Target, a bacterial glycine cleavage system H protein: MNKLNFPPDLLYHPEHLWVRRLEDGLALIGVSDFAQDQLGKVVYIDLPQPDDAVEAGREMGAIESAKSVSDLIAPLSGVVVEVNAALDQDPSPLNADPYGQGWIAKIRPSQPEELDALLPVHEYLRRIQ

Starting antibody Fv: VH: DVQLQESGPGLVKPSQSLSLTCSVTGYSITSDYLWNWIRQFPGNKLEWMGYINYEGNVEYNPSLKNRVSITRDTSKNQFFLKLNSVTAEDTARYYCTRWRNGLDYWGQGTLVTVSA VL: DIVMTQSQKFMSTSVGDRVSITCKASQNIYGNLAWYQQKPGQSPKLLIYSADDRATGVPDRFTGSGSGTDFTLTINNMKSEDLADYFCQQWSGIPWTFGAGTKLELK

Co-folded model of the target and the binder:
């Protein structure tokens, strides 16, 4: 797949995660299309667990591909409320549908001001050029 | 089931302000997505004017030189366009639209003529 | 500004034809491209988003392709209801910009 897509209605982290703020104040997160392309075929993801505390900029899990193992960096500080447990059995949506079925976790933000530091799509794209 | 409808004056005098309302039904403008104003000039050229997102943050077309303002009234599920200091070059059909995987819902558009 | 060029302003076609409409971006926009159809007196209608994903309710005779700078909307088995203006649009940069449009006409 040579096409990379970057929805304009998401926020992006420099470590190549996207964030979507949900109606109930939770934040849905996953890896950007750039990240999944750089990783290659994902074979395993070490997901966080519900009730885990996470800190912005710190690892919250890991992603293993045929090429390497990469840290999953938390884009926000908070508490994990839900994870996409389907990725334990089949991580391929991380590559095939990173913004949809490849979602990783829902976080309840503890420091909402951190959302203001995330990048709009046009700023993120300038960084990955 | 989502509908957007523009309303406002169809005739505006030069140097005055153009003010339009977009009324949204079937979806709350505070729930998600980007809520846009787009205009179409005579000759069919389309120009994106800006959006207000579900959190109330705005992004504007830089070419409008701070003449444009987009605001909202969440209690009425409406968002607004104000364009200051209009000239005949602002004569266009004005649309409000939603961004979700493309501009998926458009109002019918309202013609605004700027004439002395 | 990212300039979106639709080099053909008019295309003559016949019912049943395969039609390809092109759009070229002045810089890499990845897959951040949509196609819209506009019939006389109507609002634009979303056909394709993210370069090749069909919007809900759009017939499978409409296909999008391309990435980077060169994009194509293809209509297989052209029908009379497909006579319209077609616009491409990017969202990689601010401002968002549209192509000038391609009008399909009968031969």
């Amino acid at each position: 797949m040579n096409k990379l897509n970057f929805p304009p209605d998401l926020l992006y982290h420099p470590e190549h995660l996207w964030v979507r703020r949900l109606e109930d104040g939770l934040a849905l997160i996953g890896v950007s299309d750039f990240a999944q392309d750089q990783l290659g075929k994902v074979v395993y993801i070490d997901l966080p667990q519900p009730d885990d505390a996470v800190e912005a900029g710190r690892e919250m899990g890991a992603i293993e591909s045929a090429k390497s193992v990469s840290d999953l960096i938390a884009p926000l500080s908070g508490v994990v409320v839900e994870v996409n447990a389907a990725l334990d059995q089949d991580p391929s949506p991380l590559n095939a549908d990173p913004y949809g079925q490849g979602w990783i976790a829902k976080i309840r933000p503890s420091q909402p001001e951190e959302l203001d530091a995330l990048l709009p799509v046009h700023e993120y794209l300038r960084r990955i050029q | 089931d989502v509908q957007l409808q523009e309303s406002g004056p169809g005739l505006v005098k030069p140097s005055q302000s153009l003010s339009l309302t977009c009324s949204v039904t079937g979806y709350s403008i505070t729930s998600d997505y980007l809520w846009n104003w787009i205009r179409q000039f005579p000759g069919n050229k389309l120009e994106w004017m800006g959006y207000i997102n579900y959190e109330g943050n705005v992004e504007y077309n830089p070419s409008l030189k701070n003449r444009v303002s987009i605001t909202r009234d969440t209690s009425k599920n409406q968002f607004f366009l104000k364009l200051n200091s209009v000239t005949a070059e602002d004569t266009a059909r004005y649309y409000c639209t939603r961004w979700r995987n493309g501009l998926d819902y458009w109002g019918q558009g309202t013609l605004v003529t700027v004439s002395a | 500004d990212i300039v979106m060029t639709q080099s053909q302003k008019f295309m003559s076609t016949s019912v049943g034809d395969r039609v390809s409409i092109t759009c070229k971006a002045s810089q890499n926009i990845y897959g951040n491209l949509a196609w819209y159809q506009q019939k006389p007196g109507q609002s634009p209608k979303l056909l394709i988003y993210s370069a090749d994903d069909r919007a809900t309710g759009v017939p499978d005779r409409f296909t999008g392709s391309g990435s980077g700078t060169d994009f194509t909307l293809t209509i297989n088995n052209m029908k009379s209801e497909d006579l319209a203006d077609y616009f491409c649009q990017q969202w990689s940069g601010i401002p968002w910009t549209f192509g000038a449009g391609t009008k399909l006409e009968l031969k």

The site centres on the target's N-terminal loop, Lys3 to Asp9. It also takes in Arg20 and Arg21 on a strand, the nearby loop residue Glu23, and a C-terminal helix bearing Val121, His122, Leu125 and Ile128. Binder residues carry the prefix H: or L: for the heavy or light chain, and target residues have none. Numbering is sequential along each chain and follows no antibody scheme.

At the start, the light chain meets the first part of the loop and the helix, the heavy chain meets Asp9, Arg21 and Glu23, and both touch Pro8. All structures here, and all gains, losses and neutral effects, are computed estimates rather than measurements.

## Mutant 1: H:Glu59Asn

H:Glu59, in CDR-H2, only grazes His122. After H:Glu59Asn, the binder shows a large predicted loss in affinity relative to the starting design, which is retained. The mutant cannot be placed reliably on the target, and so faint an original contact does not explain the loss.

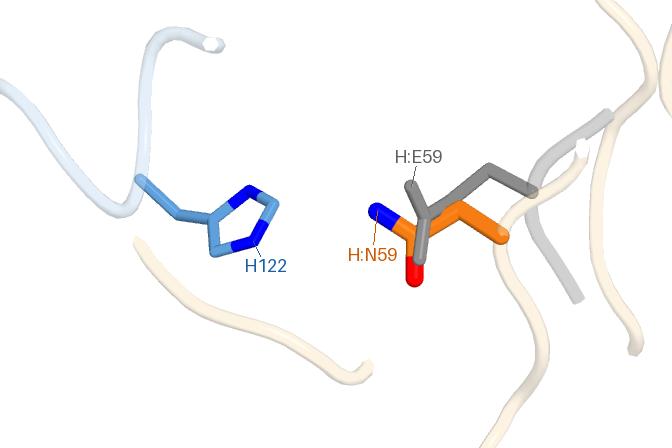
H:Glu59Asn beside His122, with the old side chain gray, the new one orange and the target residue blue. Throughout, dashed lines are the polar contacts of just the one model drawn; a bond that most other predictions lack is treated as absent in the text.

## Mutant 2: H:Glu55Ala and L:Trp96Phe

H:Glu55 in CDR-H2 lies against Arg21 and forms a salt bridge with it, while L:Trp96 in CDR-L3 rests on Pro8. For the variant with alanine and phenylalanine in their places, the interface is predicted to bind far worse, and neither replacement is kept. No dependable pose emerges. Losing a charge pair and shrinking an aromatic surface could both cost binding, but this mutant cannot separate them.

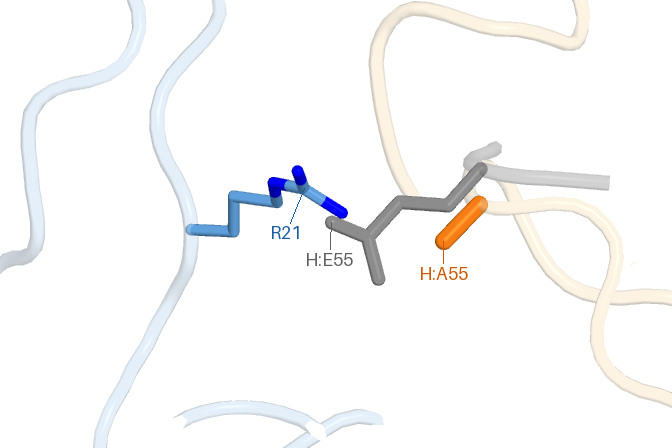
H:Glu55Ala with the target's Arg21.

## Mutant 3: H:Ser31Arg and L:Ser92Ala

H:Ser31 in CDR-H1 hydrogen-bonds to Glu23, and L:Ser92 in CDR-L3 brushes His122 and Leu125. The variant with arginine and alanine at these positions is expected to show stronger binding than the starting design, and it becomes the best design so far.

H:Arg31 holds no lasting contact, and L:Ala92 remains at the fringe of the helix. Elsewhere, H:Asp32 gains a salt bridge with Arg20 and L:Ser50 a hydrogen bond to Asn5. The benefit may therefore be indirect, and neither replacement can be credited alone.

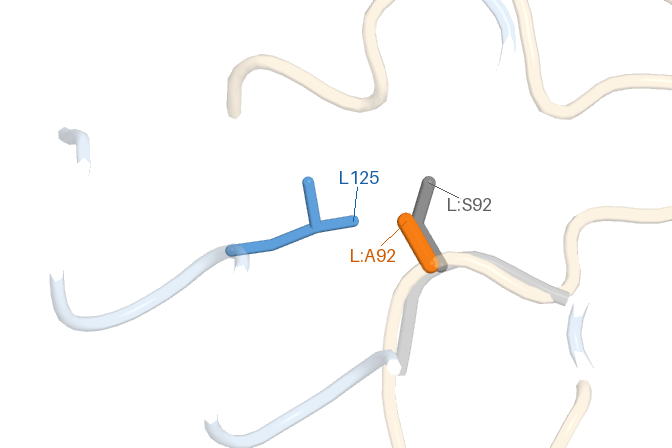
L:Ser92Ala with the target's Leu125.

## Mutant 4: L:Asn32Ile

L:Asn32 in CDR-L1 sits against Phe6 and hydrogen-bonds to its backbone. After L:Asn32Ile, computed affinity falls far below that of the best design so far, so asparagine stays. Isoleucine touches Phe6 and Leu125, but its side chain cannot form the hydrogen bond, and L:Ser50 loses its packing against Asn5. Added hydrophobic contact apparently does not make up for depriving the target's backbone of a polar partner.

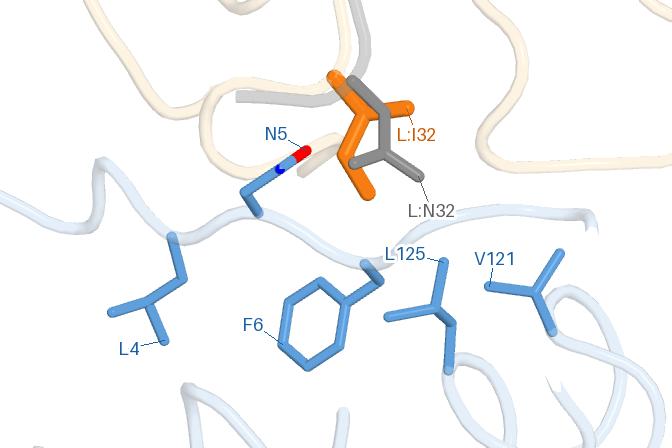
L:Asn32Ile among Leu4, Asn5, Phe6, Val121 and Leu125.

## Mutant 5: L:Asp52Leu

L:Asp52 in CDR-L2 lies alongside Lys3 and forms a salt bridge with it. For the L:Asp52Leu variant, the modelled interface binds worse, and the replacement is dropped. Leucine still contacts the lysine but carries no charge, which suggests that the charge pair is what matters here.

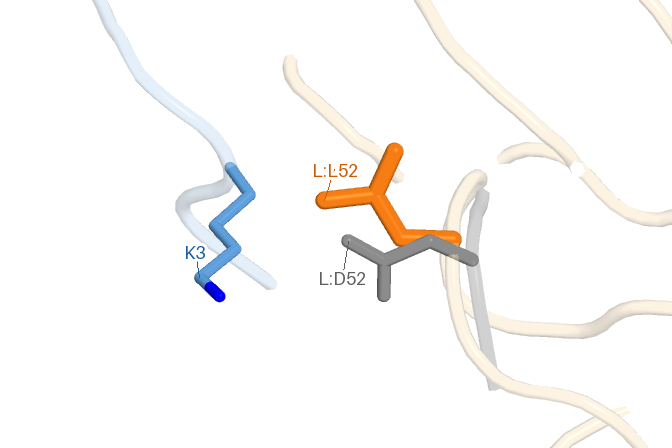
L:Asp52Leu with the target's Lys3.

## Mutant 6: L:Asn32Tyr

This replacement puts an aromatic ring at L:Asn32, the partner of Phe6 and its backbone. The variant is expected to bind on par with the best design so far, which remains unchanged.

Tyrosine hydrogen-bonds to the backbone of Leu4 and leans on Leu125, and the pose shifts. H:Tyr51 gains packing against Asp9, while H:Asn53 and H:Tyr54 gain hydrogen bonds to Asp9 and Arg20, respectively. H:Asp32 loses both its Arg20 salt bridge and its closeness to the like-charged Asp9, and H:Leu34 leaves Pro8. These changes may roughly cancel. Unlike isoleucine, tyrosine preserves a bond to the loop's backbone, which could be why it is tolerated.

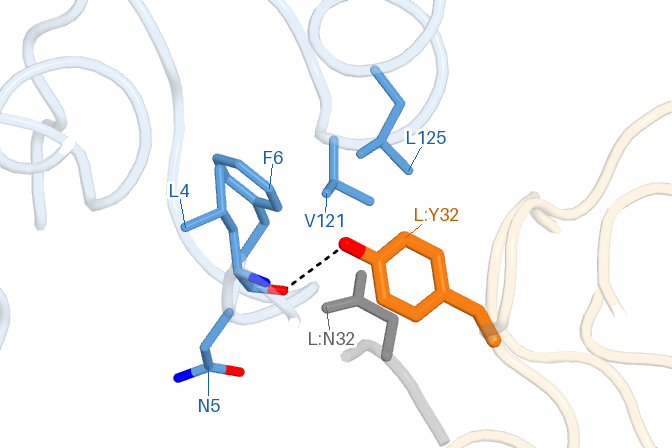
L:Asn32Tyr among Leu4, Asn5, Phe6, Val121 and Leu125.

## Mutant 7: H:Glu55Ser

H:Glu55, the salt-bridge partner of Arg21, is now replaced on its own. After H:Glu55Ser, the binder shows a predicted loss in affinity relative to the best design so far, and glutamate stays. Short, neutral serine scarcely reaches Arg21, so the lost charge pair and packing are the likely cause. The same loss may account for part of the result in mutant 2.

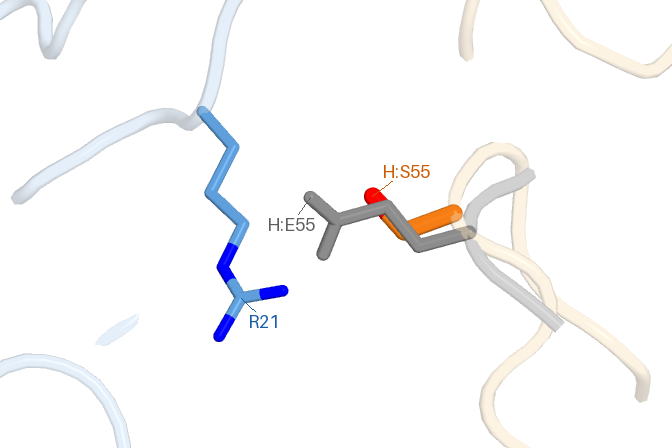
H:Glu55Ser with the target's Arg21.

## Mutant 8: L:Trp91Gln

L:Trp91 in CDR-L3 both hydrogen-bonds to the backbone of Phe6 and presses against Pro8. For the L:Trp91Gln variant, the interface is computed to bind far worse, and tryptophan is retained.

Glutamine keeps contact with Pro8 but misses the backbone bond. Also lost are the H:Asp32 salt bridge with Arg20 and the packing of H:Leu34 against Pro8 and L:Ser50 against Asn5. The rigid indole, which combines a broad face with a hydrogen-bond donor, probably helps seat the loop for both chains.

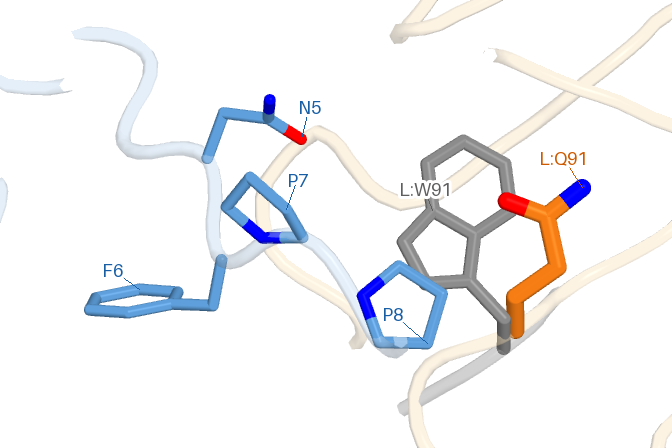
L:Trp91Gln beside Asn5, Phe6, Pro7 and Pro8.

## Mutant 9: H:Asp32Met and H:Tyr51Arg

H:Asp32 in CDR-H1 pairs with Arg20 but also lies near the negative Asp9, while H:Tyr51 in CDR-H2 skims Pro8. With methionine and arginine in their places, the variant is expected to show much weaker binding than the best design so far, and it is set aside. Its pose is too uncertain to read. Removing the salt bridge or bringing a long, charged side chain near Pro8 might be responsible, but neither replacement is tested alone.

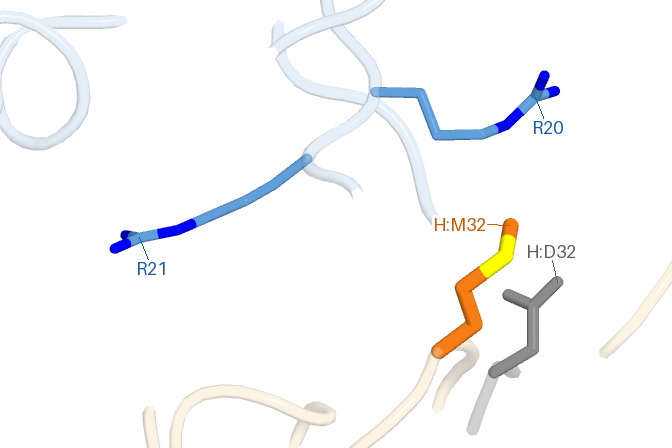
H:Asp32Met with the target's Arg20 and Arg21.

## Mutant 10: H:Leu34Ser

H:Leu34 in CDR-H1 nestles against Pro8 and Asp9. After H:Leu34Ser, predicted affinity drops steeply, so leucine stays. There is no trustworthy pose to inspect, but a small polar side chain plausibly leaves a gap in the nonpolar surface around Pro8.

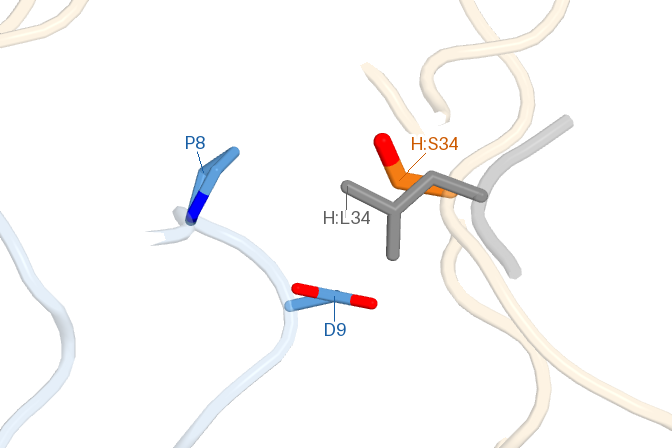
H:Leu34Ser with the target's Pro8 and Asp9.

## Mutant 11: L:Asp52Val

Here a branched hydrophobic residue replaces L:Asp52, the acidic partner of Lys3. For the valine variant, the interface is predicted to bind worse than in the best design so far, and aspartate remains. Valine makes no persistent contact with the target. Leucine keeps its packing and also falls short, so the missing salt bridge is the likeliest common cause.

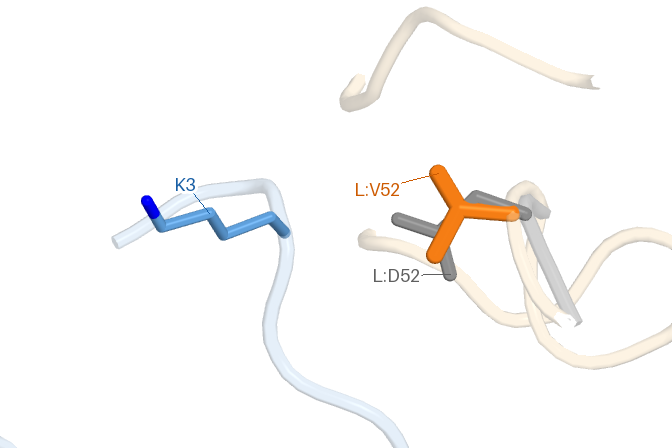
L:Asp52Val with the target's Lys3.

## Mutant 12: L:Ser50Glu and L:Asp52Tyr

Both replacements fall in CDR-L2, where L:Ser50 touches and hydrogen-bonds to Asn5 and L:Asp52 pairs with Lys3. The double variant is expected to show weaker binding and is not carried forward. L:Glu50 still lies against Asn5 and L:Tyr52 against Lys3, but the hydrogen bond and salt bridge are gone. This fits the other replacements of L:Asp52, leaving the effect of the glutamate itself unknown.

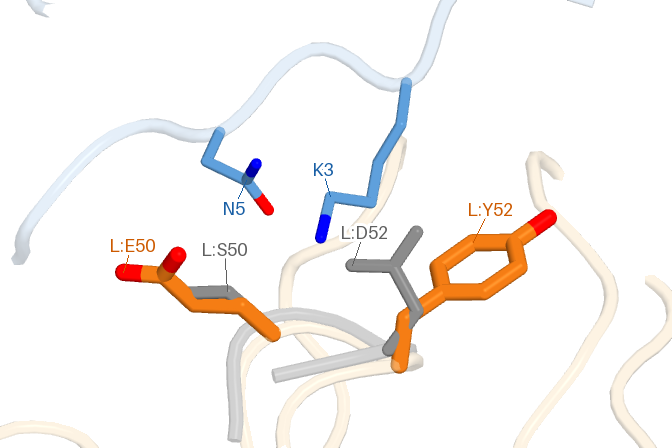
L:Ser50Glu and L:Asp52Tyr with the target's Lys3 and Asn5.

## Mutant 13: L:Ile94Phe

L:Ile94 in CDR-L3 rests against His122 on the helix. After L:Ile94Phe, the binder shows a large computed loss in affinity, and isoleucine is kept. The longer, rigid ring may not fit beside the helix, although without a reliable pose this remains a guess.

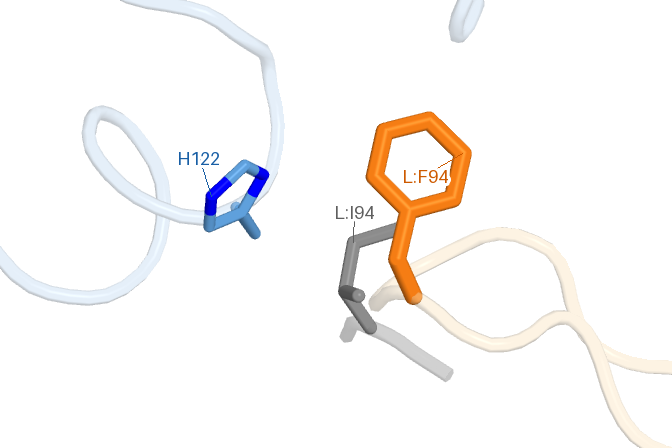
L:Ile94Phe with the target's His122.

## Mutant 14: H:Tyr54His

H:Tyr54 in CDR-H2 hydrogen-bonds to the backbone of Arg21. For the H:Tyr54His variant, the modelled interface binds about as well as in the best design so far, which keeps its tyrosine. Histidine bonds to the backbone of the same residue, and H:Thr30 picks up a hydrogen bond to Glu23. Either polar ring seems able to fill this role.

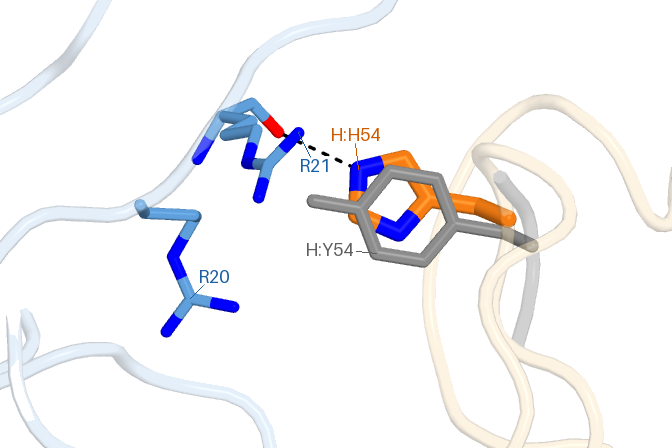
H:Tyr54His with the target's Arg20 and Arg21.

## Mutant 15: H:Tyr33Gly

H:Tyr33 in CDR-H1 makes only marginal contact with Asp9. The H:Tyr33Gly variant is expected to show stronger binding than the best design so far, and takes its place.

Glycine has no stable contact of its own. Its neighbour H:Asp32 is no longer close to Asp9, though it also loses the salt bridge with Arg20. A more flexible CDR may relieve repulsion between the two acids, but the contacts do not settle the reason.

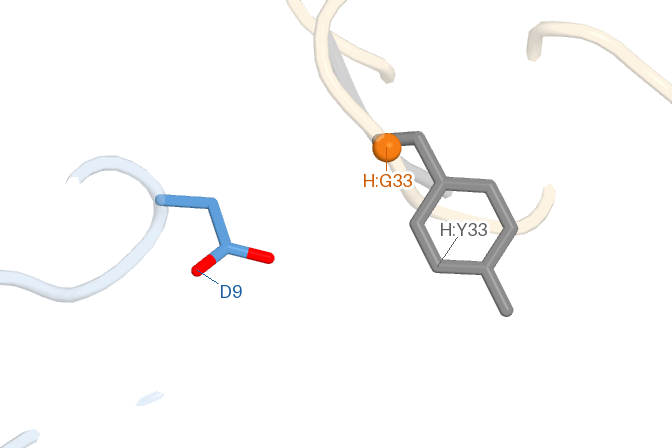
H:Tyr33Gly with the target's Asp9.

## Mutant 16: L:Ser50Tyr

L:Ser50 in CDR-L2 hydrogen-bonds to Lys3 through its own backbone, and both touches and hydrogen-bonds to Asn5. After L:Ser50Tyr, the binder shows a predicted gain in affinity over the best design so far, and the replacement is kept. Tyrosine retains the bond to Lys3, gives up the one to Asn5, and spreads across Asn5 and Pro7. Covering more of the loop with a ring probably outweighs the lost polar contact.

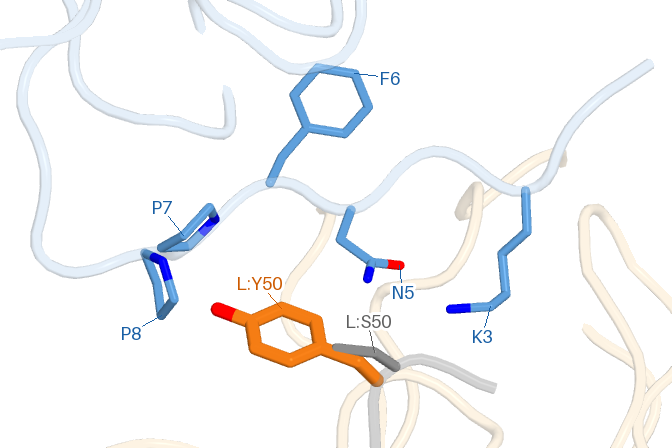
L:Ser50Tyr beside Lys3, Asn5, Phe6, Pro7 and Pro8.

## The resulting design

The overall best design combines H:Ser31Arg, H:Tyr33Gly, L:Ser50Tyr and L:Ser92Ala. It is predicted to bind far better than the start, with a confidently modelled interface in which H:Asp32 again pairs with Arg20.

Its sequence: VH: DVQLQESGPGLVKPSQSLSLTCSVTGYSITRDGLWNWIRQFPGNKLEWMGYINYEGNVEYNPSLKNRVSITRDTSKNQFFLKLNSVTAEDTARYYCTRWRNGLDYWGQGTLVTVSA VL: DIVMTQSQKFMSTSVGDRVSITCKASQNIYGNLAWYQQKPGQSPKLLIYYADDRATGVPDRFTGSGSGTDFTLTINNMKSEDLADYFCQQWAGIPWTFGAGTKLELK

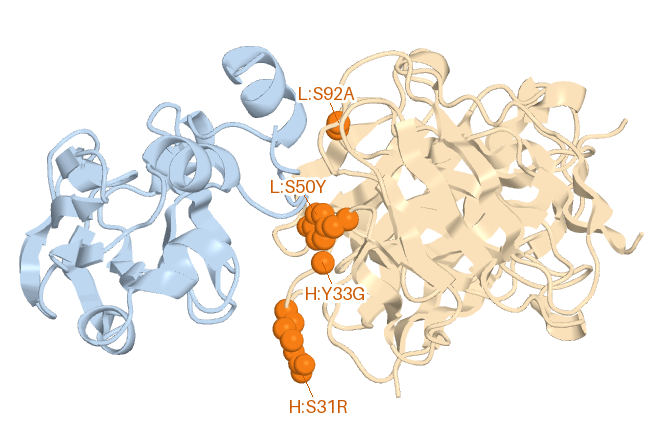
The whole final complex, with the target pale blue, the binder pale orange and side chains that differ from the start as orange spheres.

## What this target wants

The predictions favor a binder that surrounds the N-terminal loop with nonpolar surface while hydrogen-bonding to its backbone. Around Pro8, that means tryptophan at L:91 and leucine at H:34, accompanied by L:Trp96 and H:Trp99, whose individual contributions are untested. Tyrosine at L:50 extends the cover to Pro7. L:32 does best with a side chain that can bond to the backbone, such as asparagine or tyrosine. The untested L:Tyr30 and L:Gly31 also hold this loop.

The target's basic residues favor acidic partners, with aspartate at L:52 for Lys3 and glutamate at H:55 for Arg21. The pairing of H:Asp32 with Arg20 appears more dispensable. H:54 accepts tyrosine or histidine, and H:33 fares better as glycine than as tyrosine.

The predictions argue against trading the polar contacts of L:32 or L:52 for purely hydrophobic ones, putting smaller polar residues around Pro8, or enlarging L:Ile94 to phenylalanine. They also favor keeping H:Glu59, even though it hardly meets the target.